User: A lone arginine stands out in the largely nonpolar site on this target, an ABM domain-containing protein from Alphaproteobacteria.

Target: MFTMSFRCLAFSAATAIAPLSIQSAWAQEAWMVVTHEVEDFDRWKEVFDQALPTRRSVGEVASYIMHNPADQYRITVWFEWDTMERARAWASDPALASGMTAAGVVSIPVFAFHDIESTTDQMQMALEHR

Starting minibinder: DDFEDDLRRYDRARDDLRRRIEEDLDPDELRIQARFWHDRMRNSINKYFRDNGGDRDDRRRVIREIDTAYREFLALIRRRR

In silico complex, binder last:
Amino acid sequence: MFTMSFRCLAFSAATAIAPLSIQSAWAQEAWMVVTHEVEDFDRWKEVFDQALPTRRSVGEVASYIMHNPADQYRITVWFEWDTMERARAWASDPALASGMTAAGVVSIPVFAFHDIESTTDQMQMALEHR
Amino acid sequence: DDFEDDLRRYDRARDDLRRRIEEDLDPDELRIQARFWHDRMRNSINKYFRDNGGDRDDRRRVIREIDTAYREFLALIRRRR
Repeated sequence: MFTMSFRCLAFSAATAIAPLSIQSAWAQEAWMVVTHEVEDFDRWKEVFDQALPTRRSVGEVASYIMHNPADQYRITVWFEWDTMERARAWASDPALASGMTAAGVVSIPVFAFHDIESTTDQMQMALEHR
Repeated sequence: DDFEDDLRRYDRARDDLRRRIEEDLDPDELRIQARFWHDRMRNSINKYFRDNGGDRDDRRRVIREIDTAYREFLALIRRRR
């Protein structure tokens, strides 16, 4: 007959939660940069936003949409992904090409994949405070 | 002309891809660019013939040239390994 140690119950729930949260923050270092031209920013943005639930389900953590100040039709999106493997898989999915055409992307997109290898204190603070 | 603008855009992308293949870039970035180029070229050619008509043998020939160029890009990217 096994008796449960009640002295440890108060720490079991707290211990199980905290380590996973800390490790998840370190795993969010995969970045993908996508540059392309669009016909119409509002149309593109609408389609881009509609696809957010799908991108979240396959690993997107965040996206930052930037205009070229001299050419508002040239869009660069900085994606943070939970892993590099999942970012590469999304970029390689044939359905993405069809989705970009439907969104009004008119150029051949250029993809770049980056790890954050090191930062200055200012860059690290910006990532943490966003 | 939208079609001519698209072809100029895609020709520049093809030339960029040829240049980038000679650099020590991530092969996934190169394969993704090649796939988008291939898809856009095929779609633009097929749209042109659908909208304007034309000789079906000419369309097939151009599509084969595009498909052949795509396979050549993939082979070049693979050989860099």

How do they meet?

Advisor: All structures and outcomes here are model predictions, and experiments might disagree. The binder's second helix lies across a helix, loop and strand of the target. Binder Asp26 and Asp28 form salt bridges with that arginine, Arg88, while binder Ile32 and Phe36 cover nonpolar surface around target Phe111. Each trial mutates the incumbent, the best design so far.

User: What does R20M+R35G+F36Y do?

Advisor: Predicted affinity falls sharply, with no reliable pose. In the incumbent, Arg20 grazes the target's strand, Arg35 hydrogen-bonds to the backbone of target Ser92, and Phe36 nestles among target Leu96, Ala97, Met100, Pro109 and Phe111. These contacts do not single out a cause.

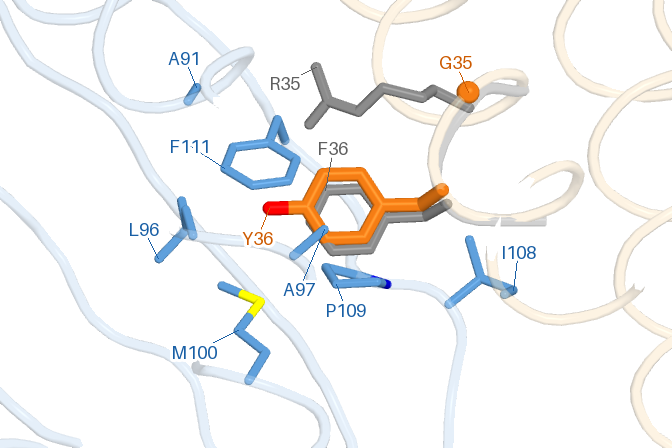
F36Y and R35G near target Leu96, Met100 and Phe111, with old side chains gray, new ones orange and target residues blue. Dashes in these pictures mark polar contacts in a single prediction; the description keeps to bonds found in a majority of the models.

User: And Q33N+D39Y+R40F?

Advisor: This is predicted to bind more tightly and becomes the incumbent. The pose shifts, and binder Asn33 hydrogen-bonds to the backbone of target Phe111. Tyr39 covers target Ala97 and Ser98, which aspartate scarcely reached. Phe40 gives up arginine's hydrogen bond to target Val105 but spreads over the loop from Val105 to Pro109. Rings plausibly suit this nonpolar surface better than charges, though the credit is shared.

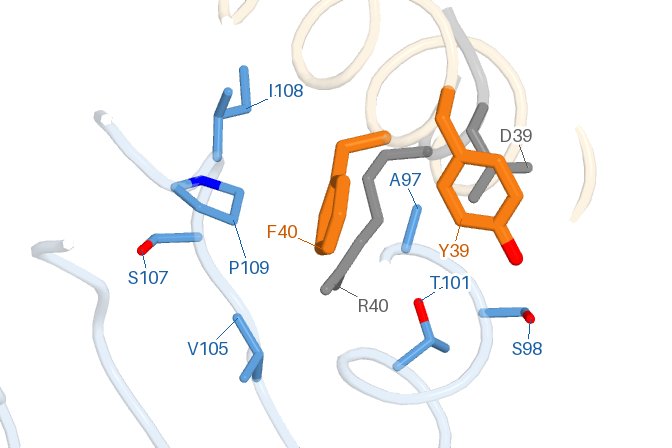
R40F and D39Y beside target Ala97, Ser98, Val105 and Ile108.

User: What about F36R+V62L+T68E?

Advisor: The combination is predicted to be severely damaging, and no clear pose emerges. Binder positions 62 and 68 had no stable target contact, so the likeliest cause is a charge replacing Phe36 in its hydrophobic pocket.

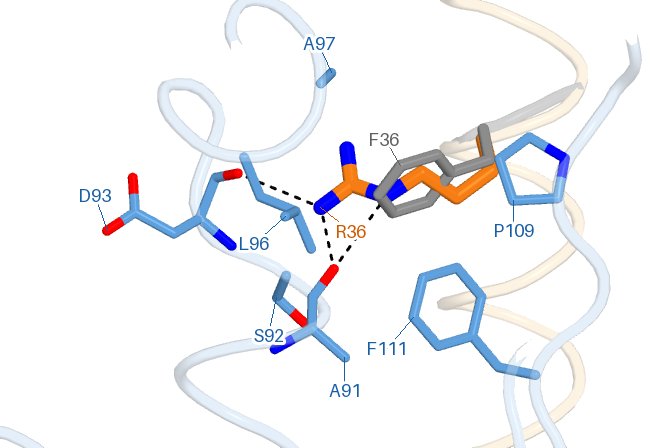
F36R near target Leu96, Pro109 and Phe111.

User: How does A13V+I32T+M41Q fare?

Advisor: It is predicted to bind more weakly. Binder Ile32 touched target Arg88, Ala91, Phe111 and Phe113, while the smaller, polar threonine keeps only the phenylalanines. Positions 13 and 41 hardly touch the target, so lost packing at 32 is a reasonable explanation.

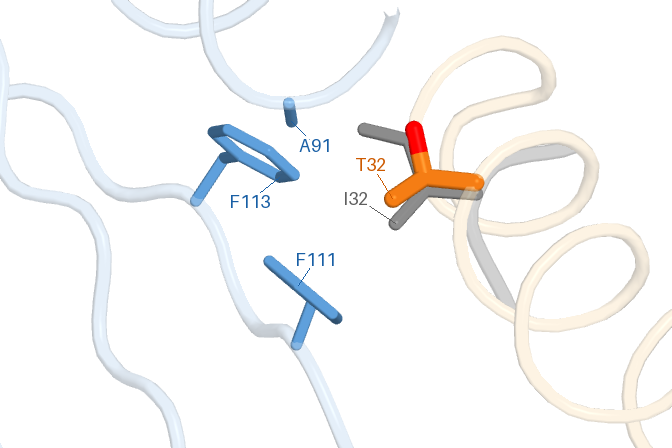
I32T by target Ala91, Phe111 and Phe113, with the old binder laid onto the new pose.

User: Next is D6L+F36Y+E65L.

Advisor: Predicted affinity rises, making this the incumbent. Binder Tyr36 keeps phenylalanine's packing and adds a hydrogen bond to the backbone of target Ala91. Neither leucine settles against the target, though both could affect the binder's helices. F36Y also featured in the first trial, so its companions or background evidently matter.

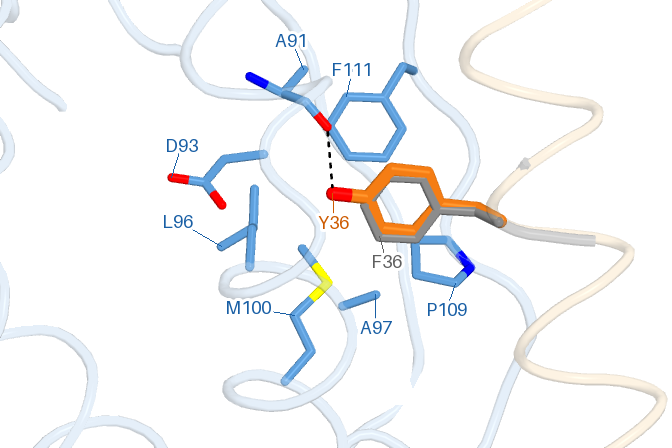
F36Y among target Ala91, Leu96, Met100 and Phe111.

User: What happens with E29V+I32E+Y36M?

Advisor: Predicted affinity drops steeply, leaving the pose uncertain. Binder Glu29 had hydrogen-bonded to the backbone of target Phe113, which valine's side chain cannot do. Position 32 also brings charge to a nonpolar patch, and 36 loses its ring. Any could contribute.

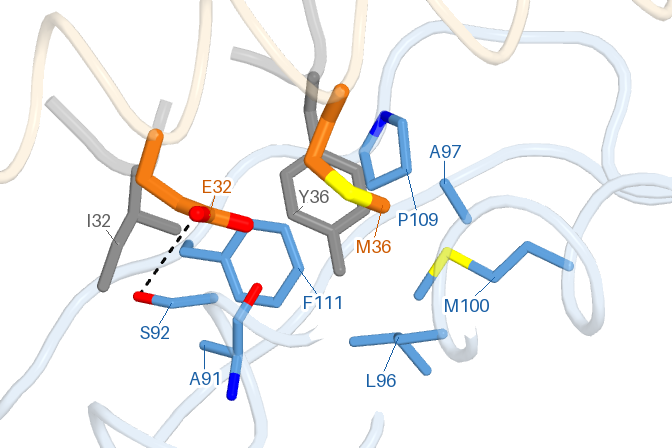
Y36M and I32E near target Ala91, Met100 and Phe111.

User: And N33D+Y36H+F40I?

Advisor: This is predicted to bind far more weakly, without a dependable pose. Aspartate lacks the hydrogen-bond donor that binder Asn33 may offer the target's strand, and smaller side chains at 36 and 40 probably cover less hydrophobic surface.

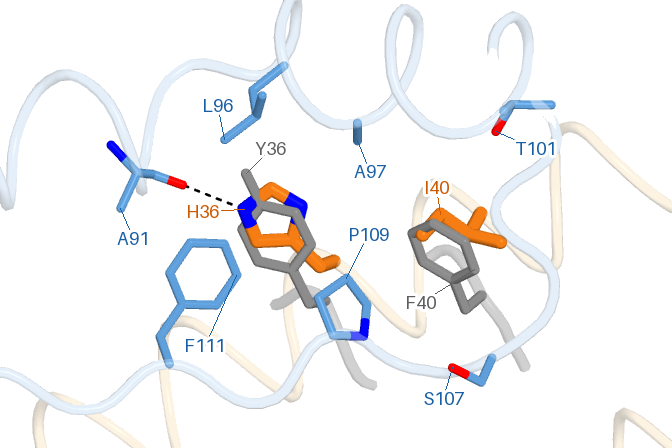
Y36H and F40I near target Leu96, Pro109 and Phe111.

User: What comes of R20M+N43Y?

Advisor: The pair is predicted to be advantageous and is carried forward. Binder Tyr43 rests on target Thr101, which asparagine only brushed, and Phe40 gains contact with target Thr101 and Ser107. Met20 skims target Val110 as arginine did, so the contacts point toward position 43, without isolating it.

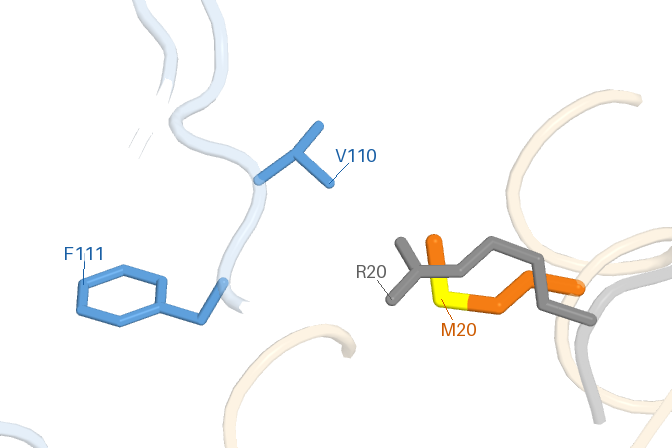
R20M beside target Val110 and Phe111.

User: How about D26N+Y43H?

Advisor: Both together are predicted to be tolerated, with no gain, so the incumbent stays. Binder His43 still lies on target Thr101, suggesting either ring serves. Asn26 loses the salt bridge to target Arg88, and binder Glu29 loses its backbone hydrogen bond, so neither seems indispensable here.

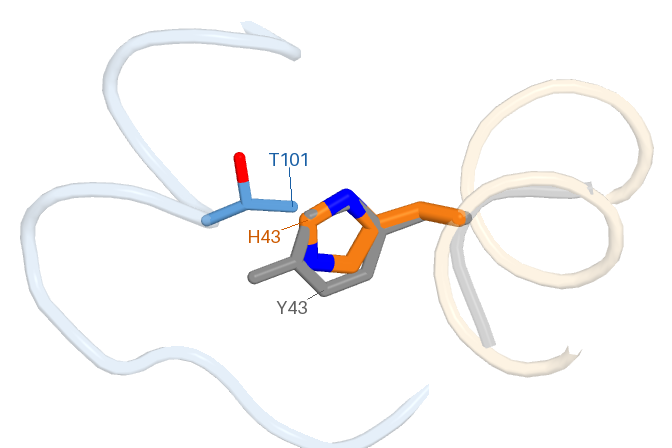
Y43H against target Thr101.

User: What does D28F+Y36R+Y39E do?

Advisor: Predicted affinity falls a long way. Binder Arg36 hydrogen-bonds to the backbone of target Ala91 and Asp93 but loses tyrosine's packing on Ala97 and Met100. Glu39 no longer covers target Ser98, and Phe28 trades the Arg88 salt bridge for contact with target Phe113. Polar bonds apparently cannot repay the lost aromatic packing.

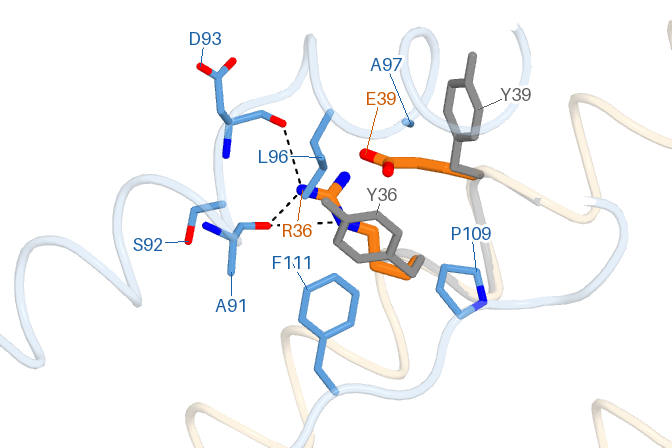
Y36R and Y39E near target Ala91, Asp93 and Ala97.

User: And R35G+Y36F+R71E?

Advisor: Predicted affinity is essentially unchanged, and the incumbent stands. Binder Phe36 keeps the pocket contacts without the bond to target Ala91, suggesting the ring matters more than the hydroxyl. Arg35 was only grazing target Ser92 and Pro94, so glycine forfeits little contact, and position 71 has no steady partner.

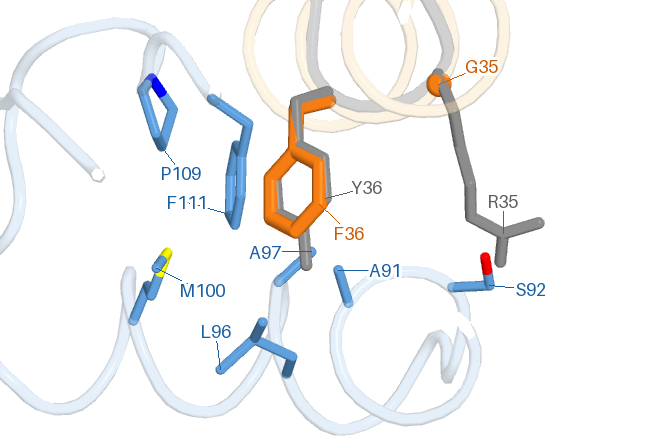
Y36F and R35G near target Ala91, Ser92 and Phe111.

User: What about L17M+D28E?

Advisor: This design is predicted to bind more tightly and takes over as incumbent. Binder Glu28 still leans on target Arg88 but lacks aspartate's salt bridge, and Met17 makes no lasting target contact. The contacts do not explain the gain, though glutamate generally suits a helix better than aspartate.

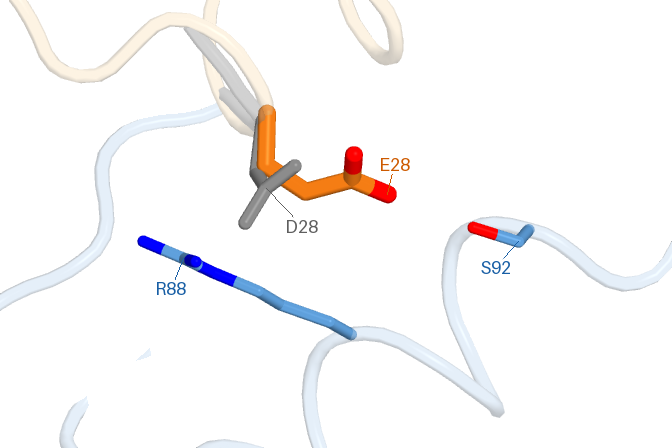
D28E beside target Arg88 and Ser92.

User: How does R35I+Y39I turn out?

Advisor: It is predicted to be highly damaging. In this incumbent, Arg35 hydrogen-bonds to the backbone of target Ser92, which isoleucine merely grazes. Ile39 keeps target Ala97 but exchanges Ser98 for Pro94. Since glycine was tolerated at 35, losing Tyr39 or crowding the helix with branched side chains seems likelier to matter.

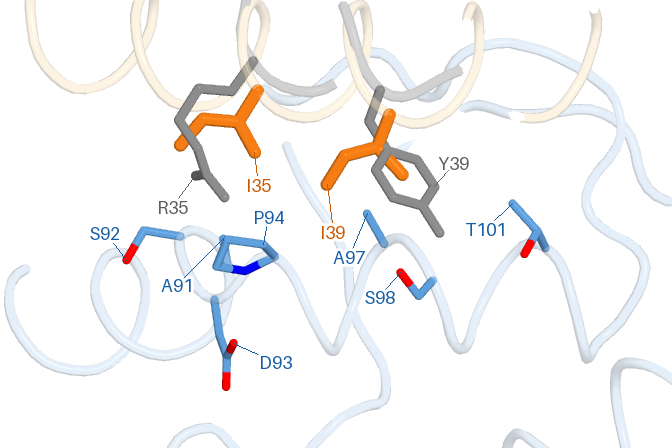
Y39I and R35I near target Ser92, Pro94, Ala97 and Ser98.

User: Next is A13L+E29I+W37E.

Advisor: Much weaker binding is predicted. Binder Ile29 touches target Arg88 and Phe113 but loses glutamate's backbone bond and its contact with Ala112. Glu37 still meets target Ile108, offering charge where tryptophan offered a broad nonpolar face. Leu13 finds no steady partner. The changes at 29 and 37 are both plausible causes.

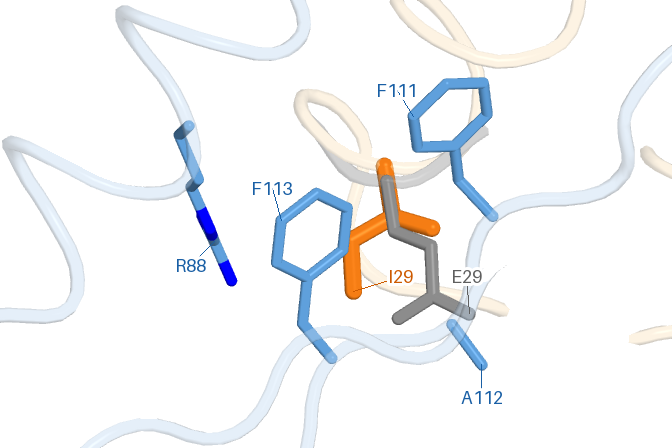
E29I near target Arg88, Ala112 and Phe113.

User: And A13L+N33L+F40N?

Advisor: Predicted affinity plunges, and the binder has no well-defined placement. Leucine cannot make binder Asn33's side-chain hydrogen bond, and asparagine probably cannot replace Phe40 against target Met100, Thr101 and the following loop. Ala13 had only skimmed target Ile108.

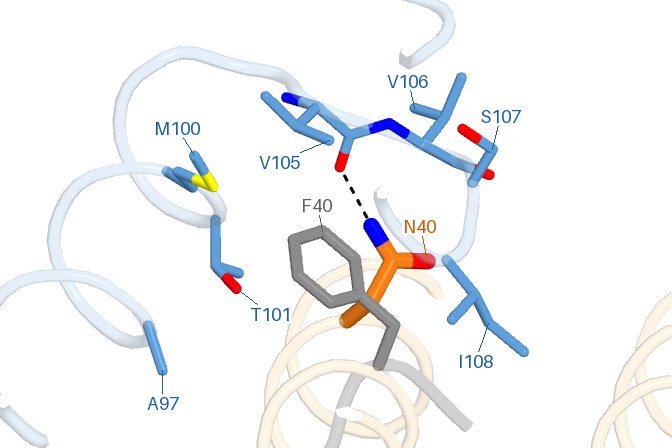
F40N near target Met100, Thr101, Val105 and Ile108.

User: What happens with E29A+N33T+Y36F?

Advisor: This is predicted to bind far more weakly, with the pose unresolved. Y36F was tolerated earlier, so suspicion falls on shortening binder Glu29 and Asn33, which bonded to the backbone of target Phe113 and Phe111, respectively.

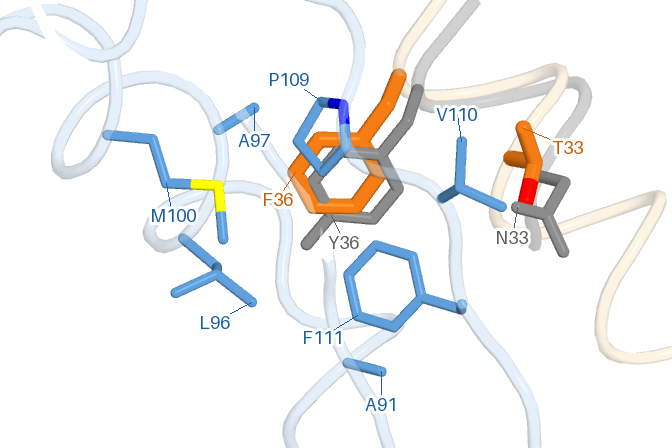
Y36F and N33T near target Pro109, Val110 and Phe111.

User: What about D26S+Y36L+M41D?

Advisor: The set is predicted to be very damaging and yields no trustworthy pose. Losing binder Asp26's salt bridge was tolerated before. More likely, leucine underfills Tyr36's pocket, or aspartate suits target Ile108 poorly where Met41 had rested.

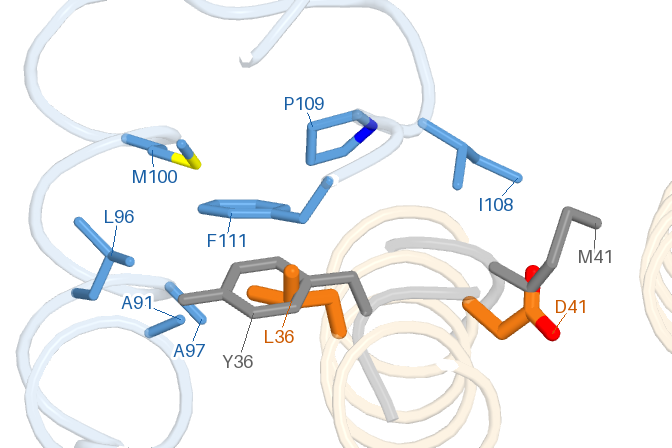
Y36L and M41D near target Met100, Ile108 and Phe111.

User: Which design is best overall?

Advisor: The incumbent from L17M+D28E is predicted to bind far more tightly than the start, with a confidently modelled interface. It carries D6L+L17M+R20M+D28E+Q33N+F36Y+D39Y+R40F+N43Y+E65L.

Final sequence: DDFEDLLRRYDRARDDMRRMIEEDLDPEELRINARYWHYFMRYSINKYFRDNGGDRDDRRRVIRLIDTAYREFLALIRRRR

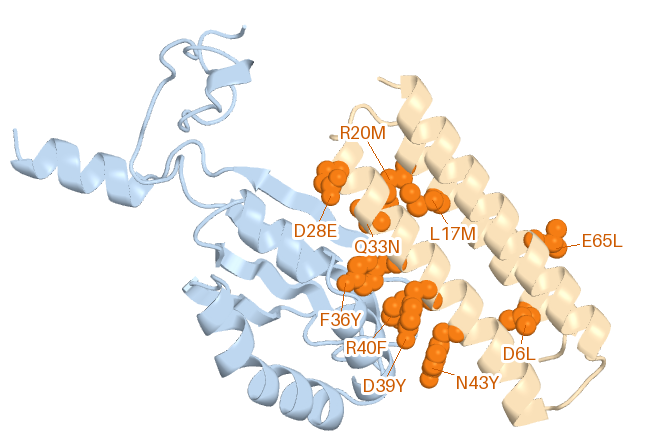
The final complex, with the target pale blue, the binder pale orange and side chains that differ from the start as orange spheres.

User: So what does this target want from a binder?

Advisor: The predictions favor a helix with an aromatic face. Binder position 36 suits tyrosine or phenylalanine in the pocket around target Met100, Pro109 and Phe111. Phe40 covers the target's loop, Tyr39 covers Ala97 and Ser98, and tyrosine or histidine at 43 reaches Thr101. Ile32 supplies nonpolar bulk against target Phe111 and Phe113, with Trp37 and Met41 meeting Ile108.

Along the target's strand, they favor polar side chains that bond to backbone, as binder Asn33 and Glu29 do. Acidic residues sit comfortably near target Arg88, though individual salt bridges appear dispensable.

They disfavor charge at binder positions 32, 36, 37 and 39, smaller replacements for the rings at 36, 39 and 40, and nonpolar substitutions at 29 and 33. Because every trial combines mutations, each preference remains an inference.